# Reading the interface of a minibinder for a bacterial glyoxalase-superfamily protein

The target is a bacterial protein of the Glyoxalase/Bleomycin resistance protein/Dioxygenase superfamily.

Target sequence: MDEEVIPILHVADAAAAVAWYRRLGFGKEWEHRFEPGLPAFVEIARGRVRLFLSEHSGDARPDTLIYLRVRDVDAIAAEFAVPVEEAPWAREVELRDPDGNRLRIGTPVA

Starting minibinder, 94 residues: NHHRLLTRAERERLLGLFRRLVARMREIAREIRGSDYPEFFGPRHRRELREAEESLRELERRGVSRAEYDEPFNVAYGAYIRFAAILRAVRRRQ

Modelled complex:
Amino acid sequence: MDEEVIPILHVADAAAAVAWYRRLGFGKEWEHRFEPGLPAFVEIARGRVRLFLSEHSGDARPDTLIYLRVRDVDAIAAEFAVPVEEAPWAREVELRDPDGNRLRIGTPVA
Amino acid sequence: NHHRLLTRAERERLLGLFRRLVARMREIAREIRGSDYPEFFGPRHRRELREAEESLRELERRGVSRAEYDEPFNVAYGAYIRFAAILRAVRRRQ
């Protein structure tokens, strides 16, 4: 089994967050809610990258920052209409999801 | 006012919900323990289930406010989420 890290991000509305993350190429893998009106917990994936999205206030902290290494940051910059920053190691953008979680996203330079 | 005592109707509804949550946690525990991967239900999970059961018993002994209900319920709900995730992983491996 390969080891992995799966960040857990706090979200107020899992369905809205899933829709937003779909613009980054994530698809919903699994969703659980005990009964209507209770907090949802969702797994989303983009290739081998996985995130958990939790509506449960006793779990993840708000305002989390994660770094994503992707193959084509320019496509993401175009989708979100944000500038690309050039660094010696990568071309990068930074996004905020609807809940204030920050994603720093880079494509390494060859 | 989350500090006033719950009415009888509110208490029945909220304790009913907590009972259903604990019952589901017990079902999940039994399924994992009876699977090909019983080790996925370890000491942490046994403790979390026991704590959820104890909290429910304490709430059932007396009138409580919504705040007094919410705190232990939120703790139990977090454990339930972990239980559900483990069950999903077990089912996918079988």

Every structure and binding effect described here is computed; none is measured.

## Helix 3 and the target's aromatic rings

The binder's Ala84, on helix 3, rests against the target's His32. What effect does Ala84→Val have? The predicted effect is favourable, and this candidate becomes the parent sequence, on which further swaps are made and judged. Valine keeps His32 and also reaches the target's Trp30, probably filling space that alanine leaves open. The binder's Ile81 meanwhile loses touch with the target's His56.

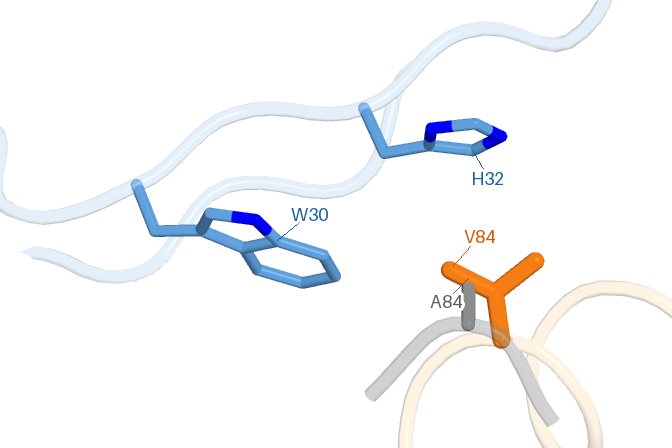
Ala84→Val, with the old side chain gray, the new one orange, and the target's Trp30 and His32 blue. Dashes in these pictures mark polar contacts in a single prediction; the text goes by what most predictions agree on, which may be fewer bonds.

With Val84 touching the target's Trp30 and His32, which way does Val84→Thr move binding? Predicted binding goes down, so valine stays. Threonine meets only His32, and the target's His56 trades packing with the binder's Asn74 for packing with Ile81. Threonine is shaped much like valine, which suggests that its hydroxyl is a poor substitute for a methyl here.

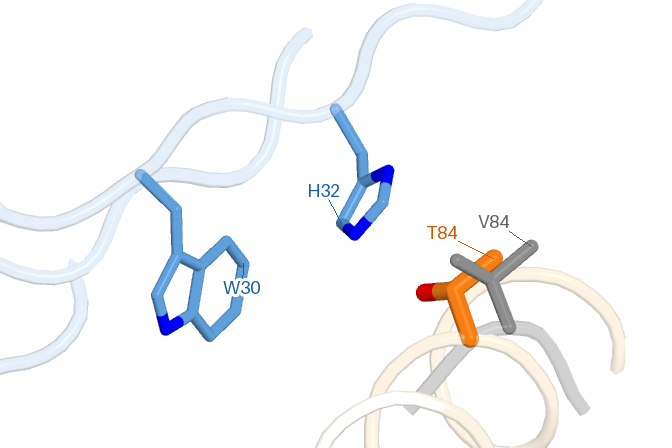
Val84→Thr beside the target's Trp30 and His32.

The binder's Asn74 touches the target's His56 and makes a backbone hydrogen bond with it. Its Tyr77 lies against the target's Phe34, Leu38, Pro39 and His56, hydrogen-bonding to the backbone of Phe34 and Pro39. How well is the target recognised after Asn74→Leu and Tyr77→Phe? Modelled recognition suffers, and the pair is dropped. Both positions keep their packing but lose their hydrogen bonds, a likely cost that cannot be divided between the swaps.

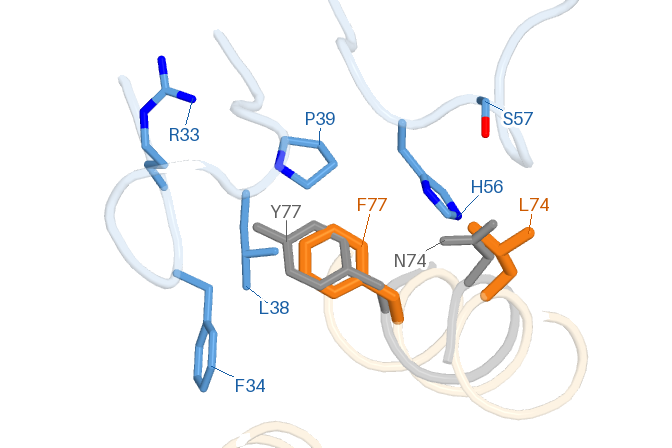
Asn74→Leu and Tyr77→Phe near the target's Phe34, Leu38, Pro39 and His56.

Neither Ala89 nor Arg92 of the binder holds a steady contact with the target. What do Ala89→Glu and Arg92→Lys do together? Binding is predicted to improve, and both join the parent sequence. The new residues have no steady partners on the target either, so contacts do not explain the gain.

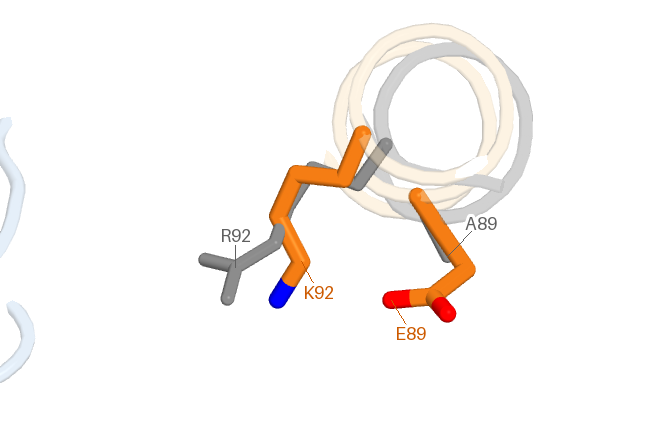
Ala89→Glu and Arg92→Lys, with no target residue near enough to draw.

In this parent sequence, Tyr80 leans on the target's His32 and Phe34 and hydrogen-bonds to His32, while Ile81 meets the target's Phe41. Does binding rise or fall with Tyr80→Ile and Ile81→Leu? Computed binding falls, and neither is kept. Ile80 touches only Phe34, while Leu81 touches Phe41 and the target's His56. Losing tyrosine's hold on His32 is a plausible cause, although leucine may contribute.

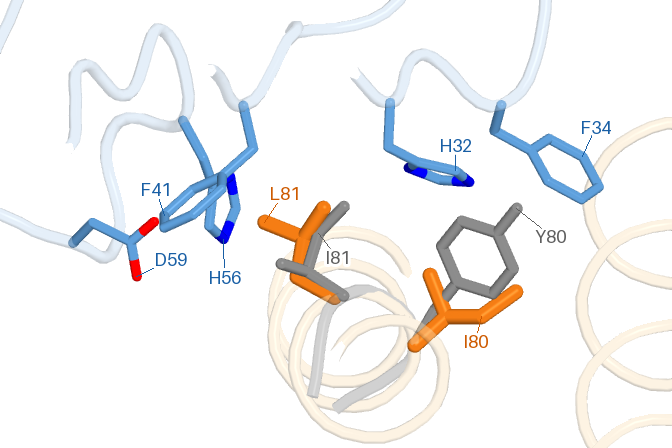
Tyr80→Ile and Ile81→Leu with the target's His32, Phe34, Phe41 and His56.

What happens to recognition if the binder's Ile81, against the target's Phe41, changes alone, as Ile81→Met? Predicted recognition looks essentially the same, so isoleucine remains. Methionine retains Phe41 and adds the target's His32. Perhaps the cost of ordering a more flexible chain offsets the added contact.

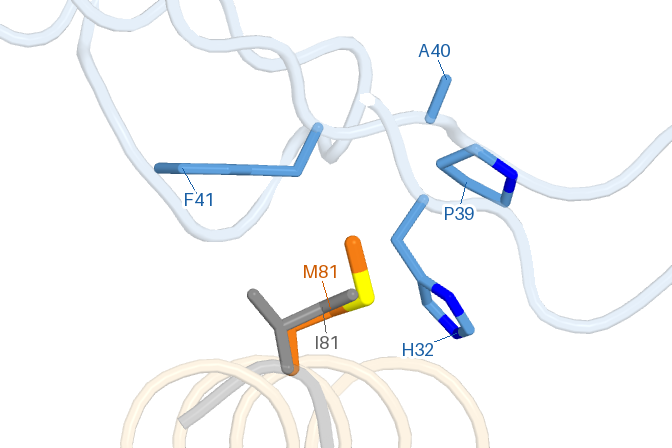
Ile81→Met with the target's His32, Pro39, Ala40 and Phe41.

The binder's Phe73 touches the target's Leu38, and its Asn74 sits against the target's His56. What is the effect of Phe73→Leu with Asn74→Ser? The prediction is about neutral, and the parent sequence stands. Leu73 has no lasting contact, and Ser74 keeps only the backbone hydrogen bond with His56. The packing of these two side chains therefore seems to matter little.

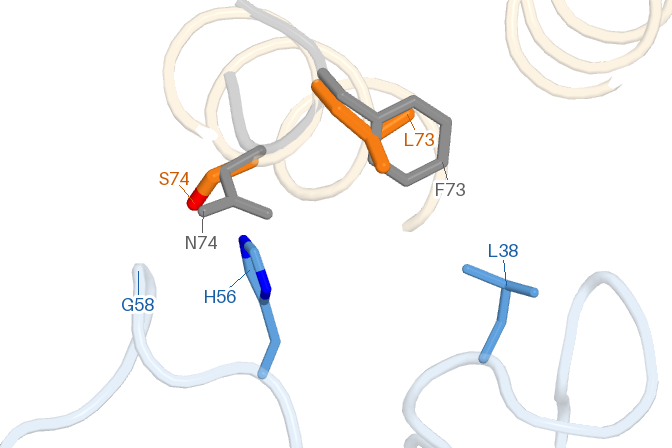
Phe73→Leu and Asn74→Ser near the target's Leu38, His56 and Gly58.

## Facing the strands that carry Trp30 and Phe41

The binder's Ala85 has no steady target contact in the current parent sequence. In which direction does Ala85→Leu take binding? Predicted binding moves upward, and leucine is carried forward. It reaches the target's Trp30 and Phe41, so the gain probably comes from burying aromatic surface that alanine is too short to cover.

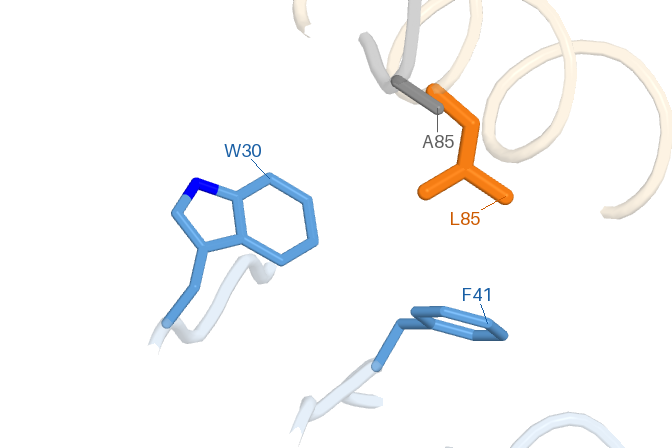
Ala85→Leu beside the target's Trp30 and Phe41.

Next door, the binder's Val84 still contacts the target's Trp30 and His32. How does recognition respond to Val84→Ser? It weakens in the model, and valine is retained. Serine touches only His32. Although the binder's Ile81 regains the target's His56, its Tyr80 lets go of His32 and its Arg88 loses a salt bridge to the target's Glu43. Alanine, threonine and serine all miss Trp30, suggesting that valine's advantage is its nonpolar reach to that ring.

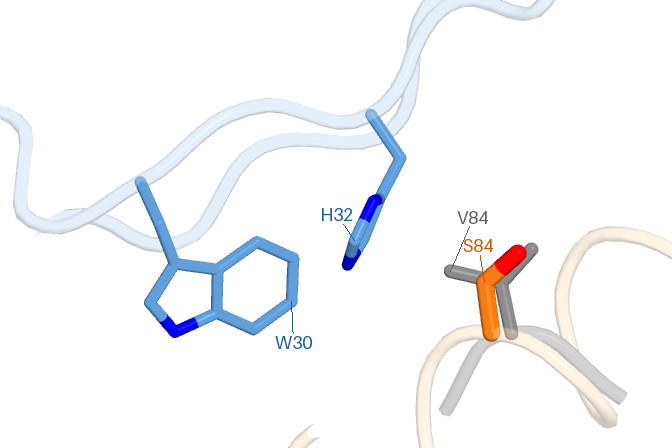
Val84→Ser beside the target's Trp30 and His32.

The binder's Leu85 covers the target's Trp30 and Phe41, while its Arg88 lies on Trp30 and pairs with Glu43. What follows from Leu85→Pro with Arg88→Lys? The predicted effect is strongly unfavourable, and both are discarded. Each new residue touches Trp30, but the Phe41 contact and the salt bridge disappear. Proline lacks the backbone NH that a helix uses for hydrogen bonding, so it may also distort helix 3. This candidate cannot separate those costs.

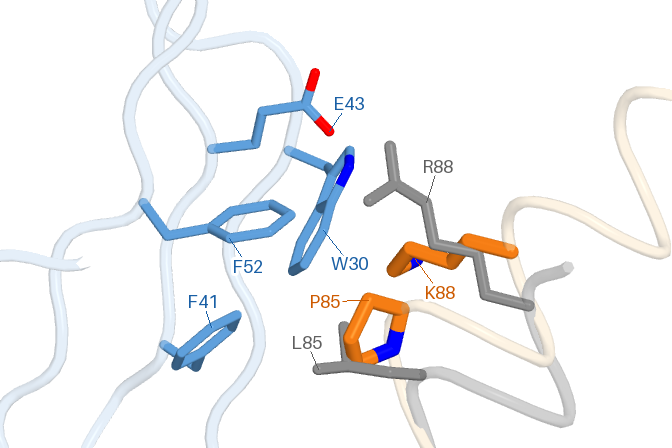
Leu85→Pro and Arg88→Lys with the target's Trp30, Phe41, Glu43 and Phe52.

## Beside the loops that carry His56 and Phe34

The binder's Gly78 makes a backbone hydrogen bond with the target's His56. Does Gly78→Leu shift binding either way? No clear shift is predicted, and glycine stays. Leucine rests on the target's His56 and Asp59, but the hydrogen bond is gone, so gain and loss may roughly cancel.

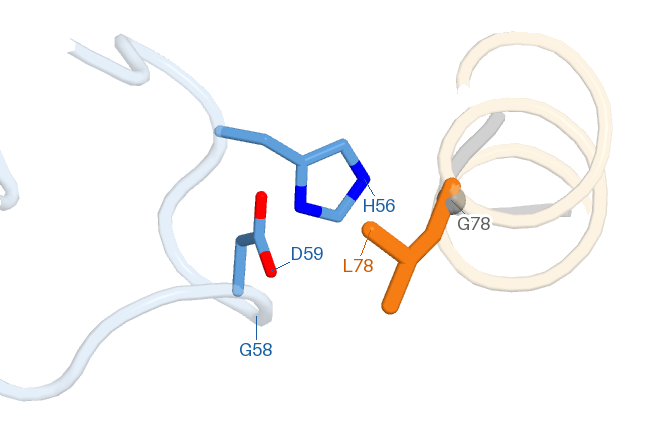
Gly78→Leu near the target's His56, Gly58 and Asp59.

Over on helix 1, the binder's Leu21 presses against the target's Phe34. What does Leu21→Glu mean for recognition? Recognition is expected to suffer, so leucine is kept. Glutamate still touches Phe34, but a carboxylate is costly to shield from water and probably suits that nonpolar ring poorly.

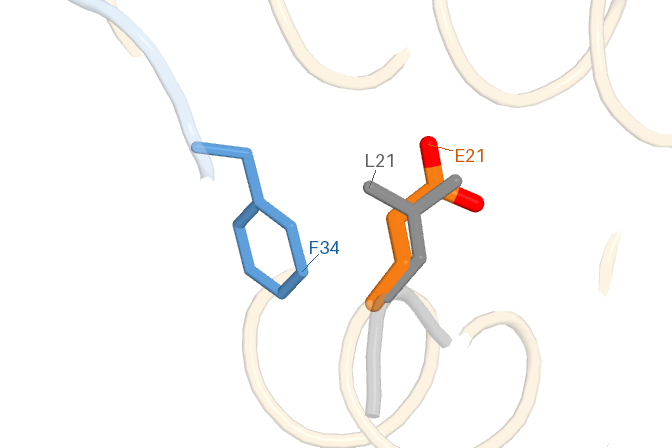
Leu21→Glu beside the target's Phe34.

## Across the strands and loops

Back on helix 3, Arg88 lies on the target's Trp30 and forms its salt bridge with Glu43. Where does Arg88→Val send binding? Predicted binding drops steeply, and arginine stays. Valine touches Trp30 but cannot pair with Glu43, and the binder's Val84 slips off Trp30. These losses apparently outweigh new contacts from the binder's Ile81 to the target's His56 and from its Leu85 to the target's Phe52.

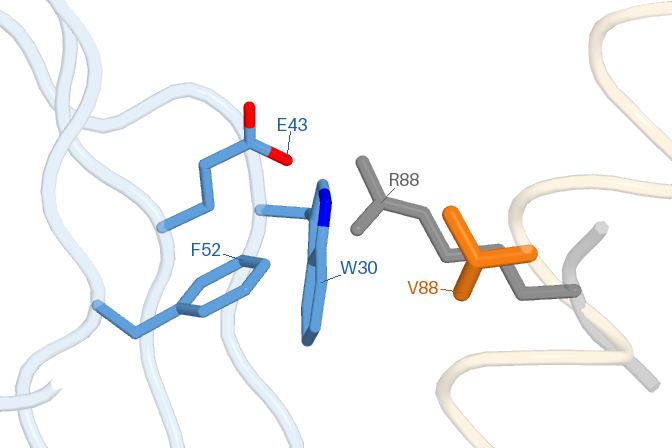
Arg88→Val with the target's Trp30, Glu43 and Phe52.

The binder's Arg4, in a loop, has no steady target contact, whereas its Ile81 touches the target's Phe41. What effect do Arg4→Glu and Ile81→Ala have? Modelled binding suffers badly, and the candidate is set aside. Neither new residue holds on to the target. A gap over Phe41 is the likelier explanation, though the charge reversal at position 4 cannot be excluded.

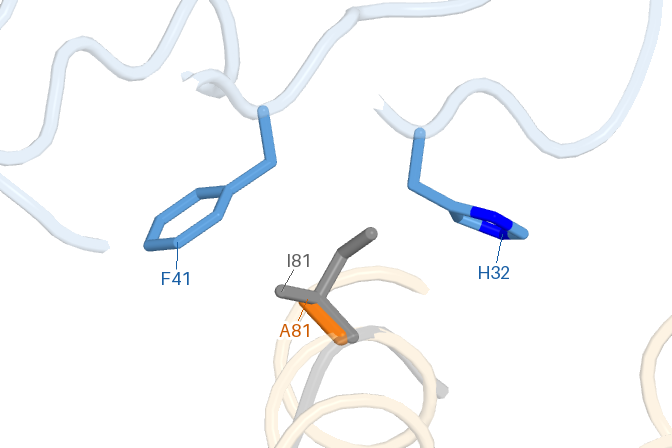
Ile81→Ala beside the target's His32 and Phe41.

Consider again the binder's Arg88, partner of the target's Trp30 and Glu43. How does recognition fare with Arg88→Leu? It is predicted to be far poorer, and the swap is not adopted. Leucine touches Trp30, but the salt bridge is lost and the binder's Val84 again leaves that ring. Nonpolar bulk alone seems unable to replace arginine's long chain and charged tip.

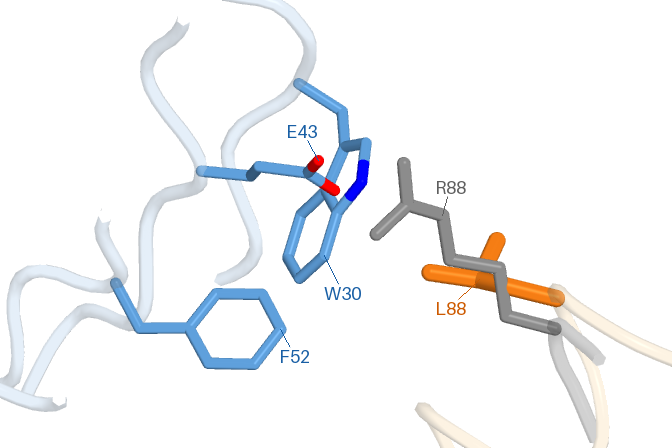
Arg88→Leu with the target's Trp30, Glu43 and Phe52.

Where the binder's Leu21 meets the target's Phe34, does Leu21→Met raise or lower binding? Computed binding stays about level, leaving the parent sequence unchanged. Methionine maintains the Phe34 contact. Set beside the glutamate result, this suggests that nonpolar character matters more here than exact shape.

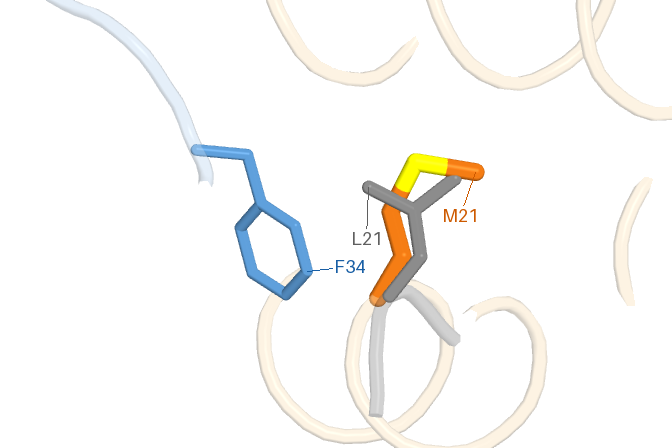
Leu21→Met beside the target's Phe34.

The binder's Asn74 packs against the target's His56 with a backbone hydrogen bond, and its Arg88 engages the target's Trp30 and Glu43. What becomes of recognition with Asn74→Asp and Arg88→Glu? Predicted recognition declines, and neither is carried forward. Asp74 keeps the backbone bond and exchanges its packing for further hydrogen bonding to His56. Glu88 touches the target's Trp30 and His32 and hydrogen-bonds to His32, but the salt bridge is gone.

Elsewhere in the binder, Tyr80 loses the target's His32, Val84 loses Trp30, Leu85 gains Phe52, and Lys92 comes near the target's like-charged Arg50. The decline is smaller than with valine or leucine at position 88, so the salt bridge alone does not set its size. The new hydrogen bonds from either swap may compensate in part.

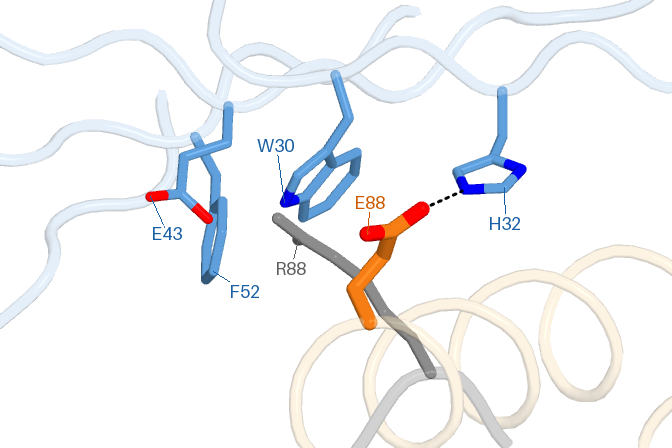
Arg88→Glu with the target's Trp30, His32, Glu43 and Phe52.

## The interface as a whole

The best candidate carries Ala84→Val, Ala85→Leu, Ala89→Glu and Arg92→Lys. It is predicted to bind far better than the starting design, and its interface is modelled with confidence.

Final sequence: NHHRLLTRAERERLLGLFRRLVARMREIAREIRGSDYPEFFGPRHRRELREAEESLRELERRGVSRAEYDEPFNVAYGAYIRFVLILREVRKRQ

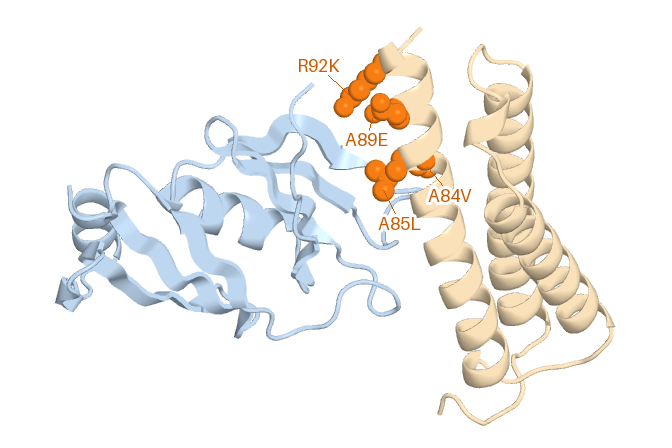
The final complex, with the target pale blue, the binder pale orange, and side chains that differ from the start as orange spheres.

So what does this target want from a binder? Over the target's Trp30, His32 and Phe41, the predictions favour nonpolar side chains on helix 3: isoleucine or methionine at 81, valine at 84 and leucine at 85. At binder position 88 they favour arginine, which both lies on the target's Trp30 and pairs with its Glu43. They also favour keeping the binder's Tyr77 and Tyr80, which combine packing with hydrogen bonds, though each is tested only alongside another swap.

On helix 1, leucine or methionine suits position 21 against the target's Phe34. The binder's Leu17, Arg20 and Arg24 also meet that ring, and Arg20 pairs with the target's Glu35, but these go untested. Binder positions 73, 74 and 78 tolerate some change, and Glu89 with Lys92 is favoured as a pair for no evident reason at the interface.

The predictions argue against small polar residues at binder position 84, glutamate at 21, and purely nonpolar replacements at 88. On the less direct evidence of paired swaps, they also discourage alanine at 81, proline at 85, and lysine or glutamate at 88.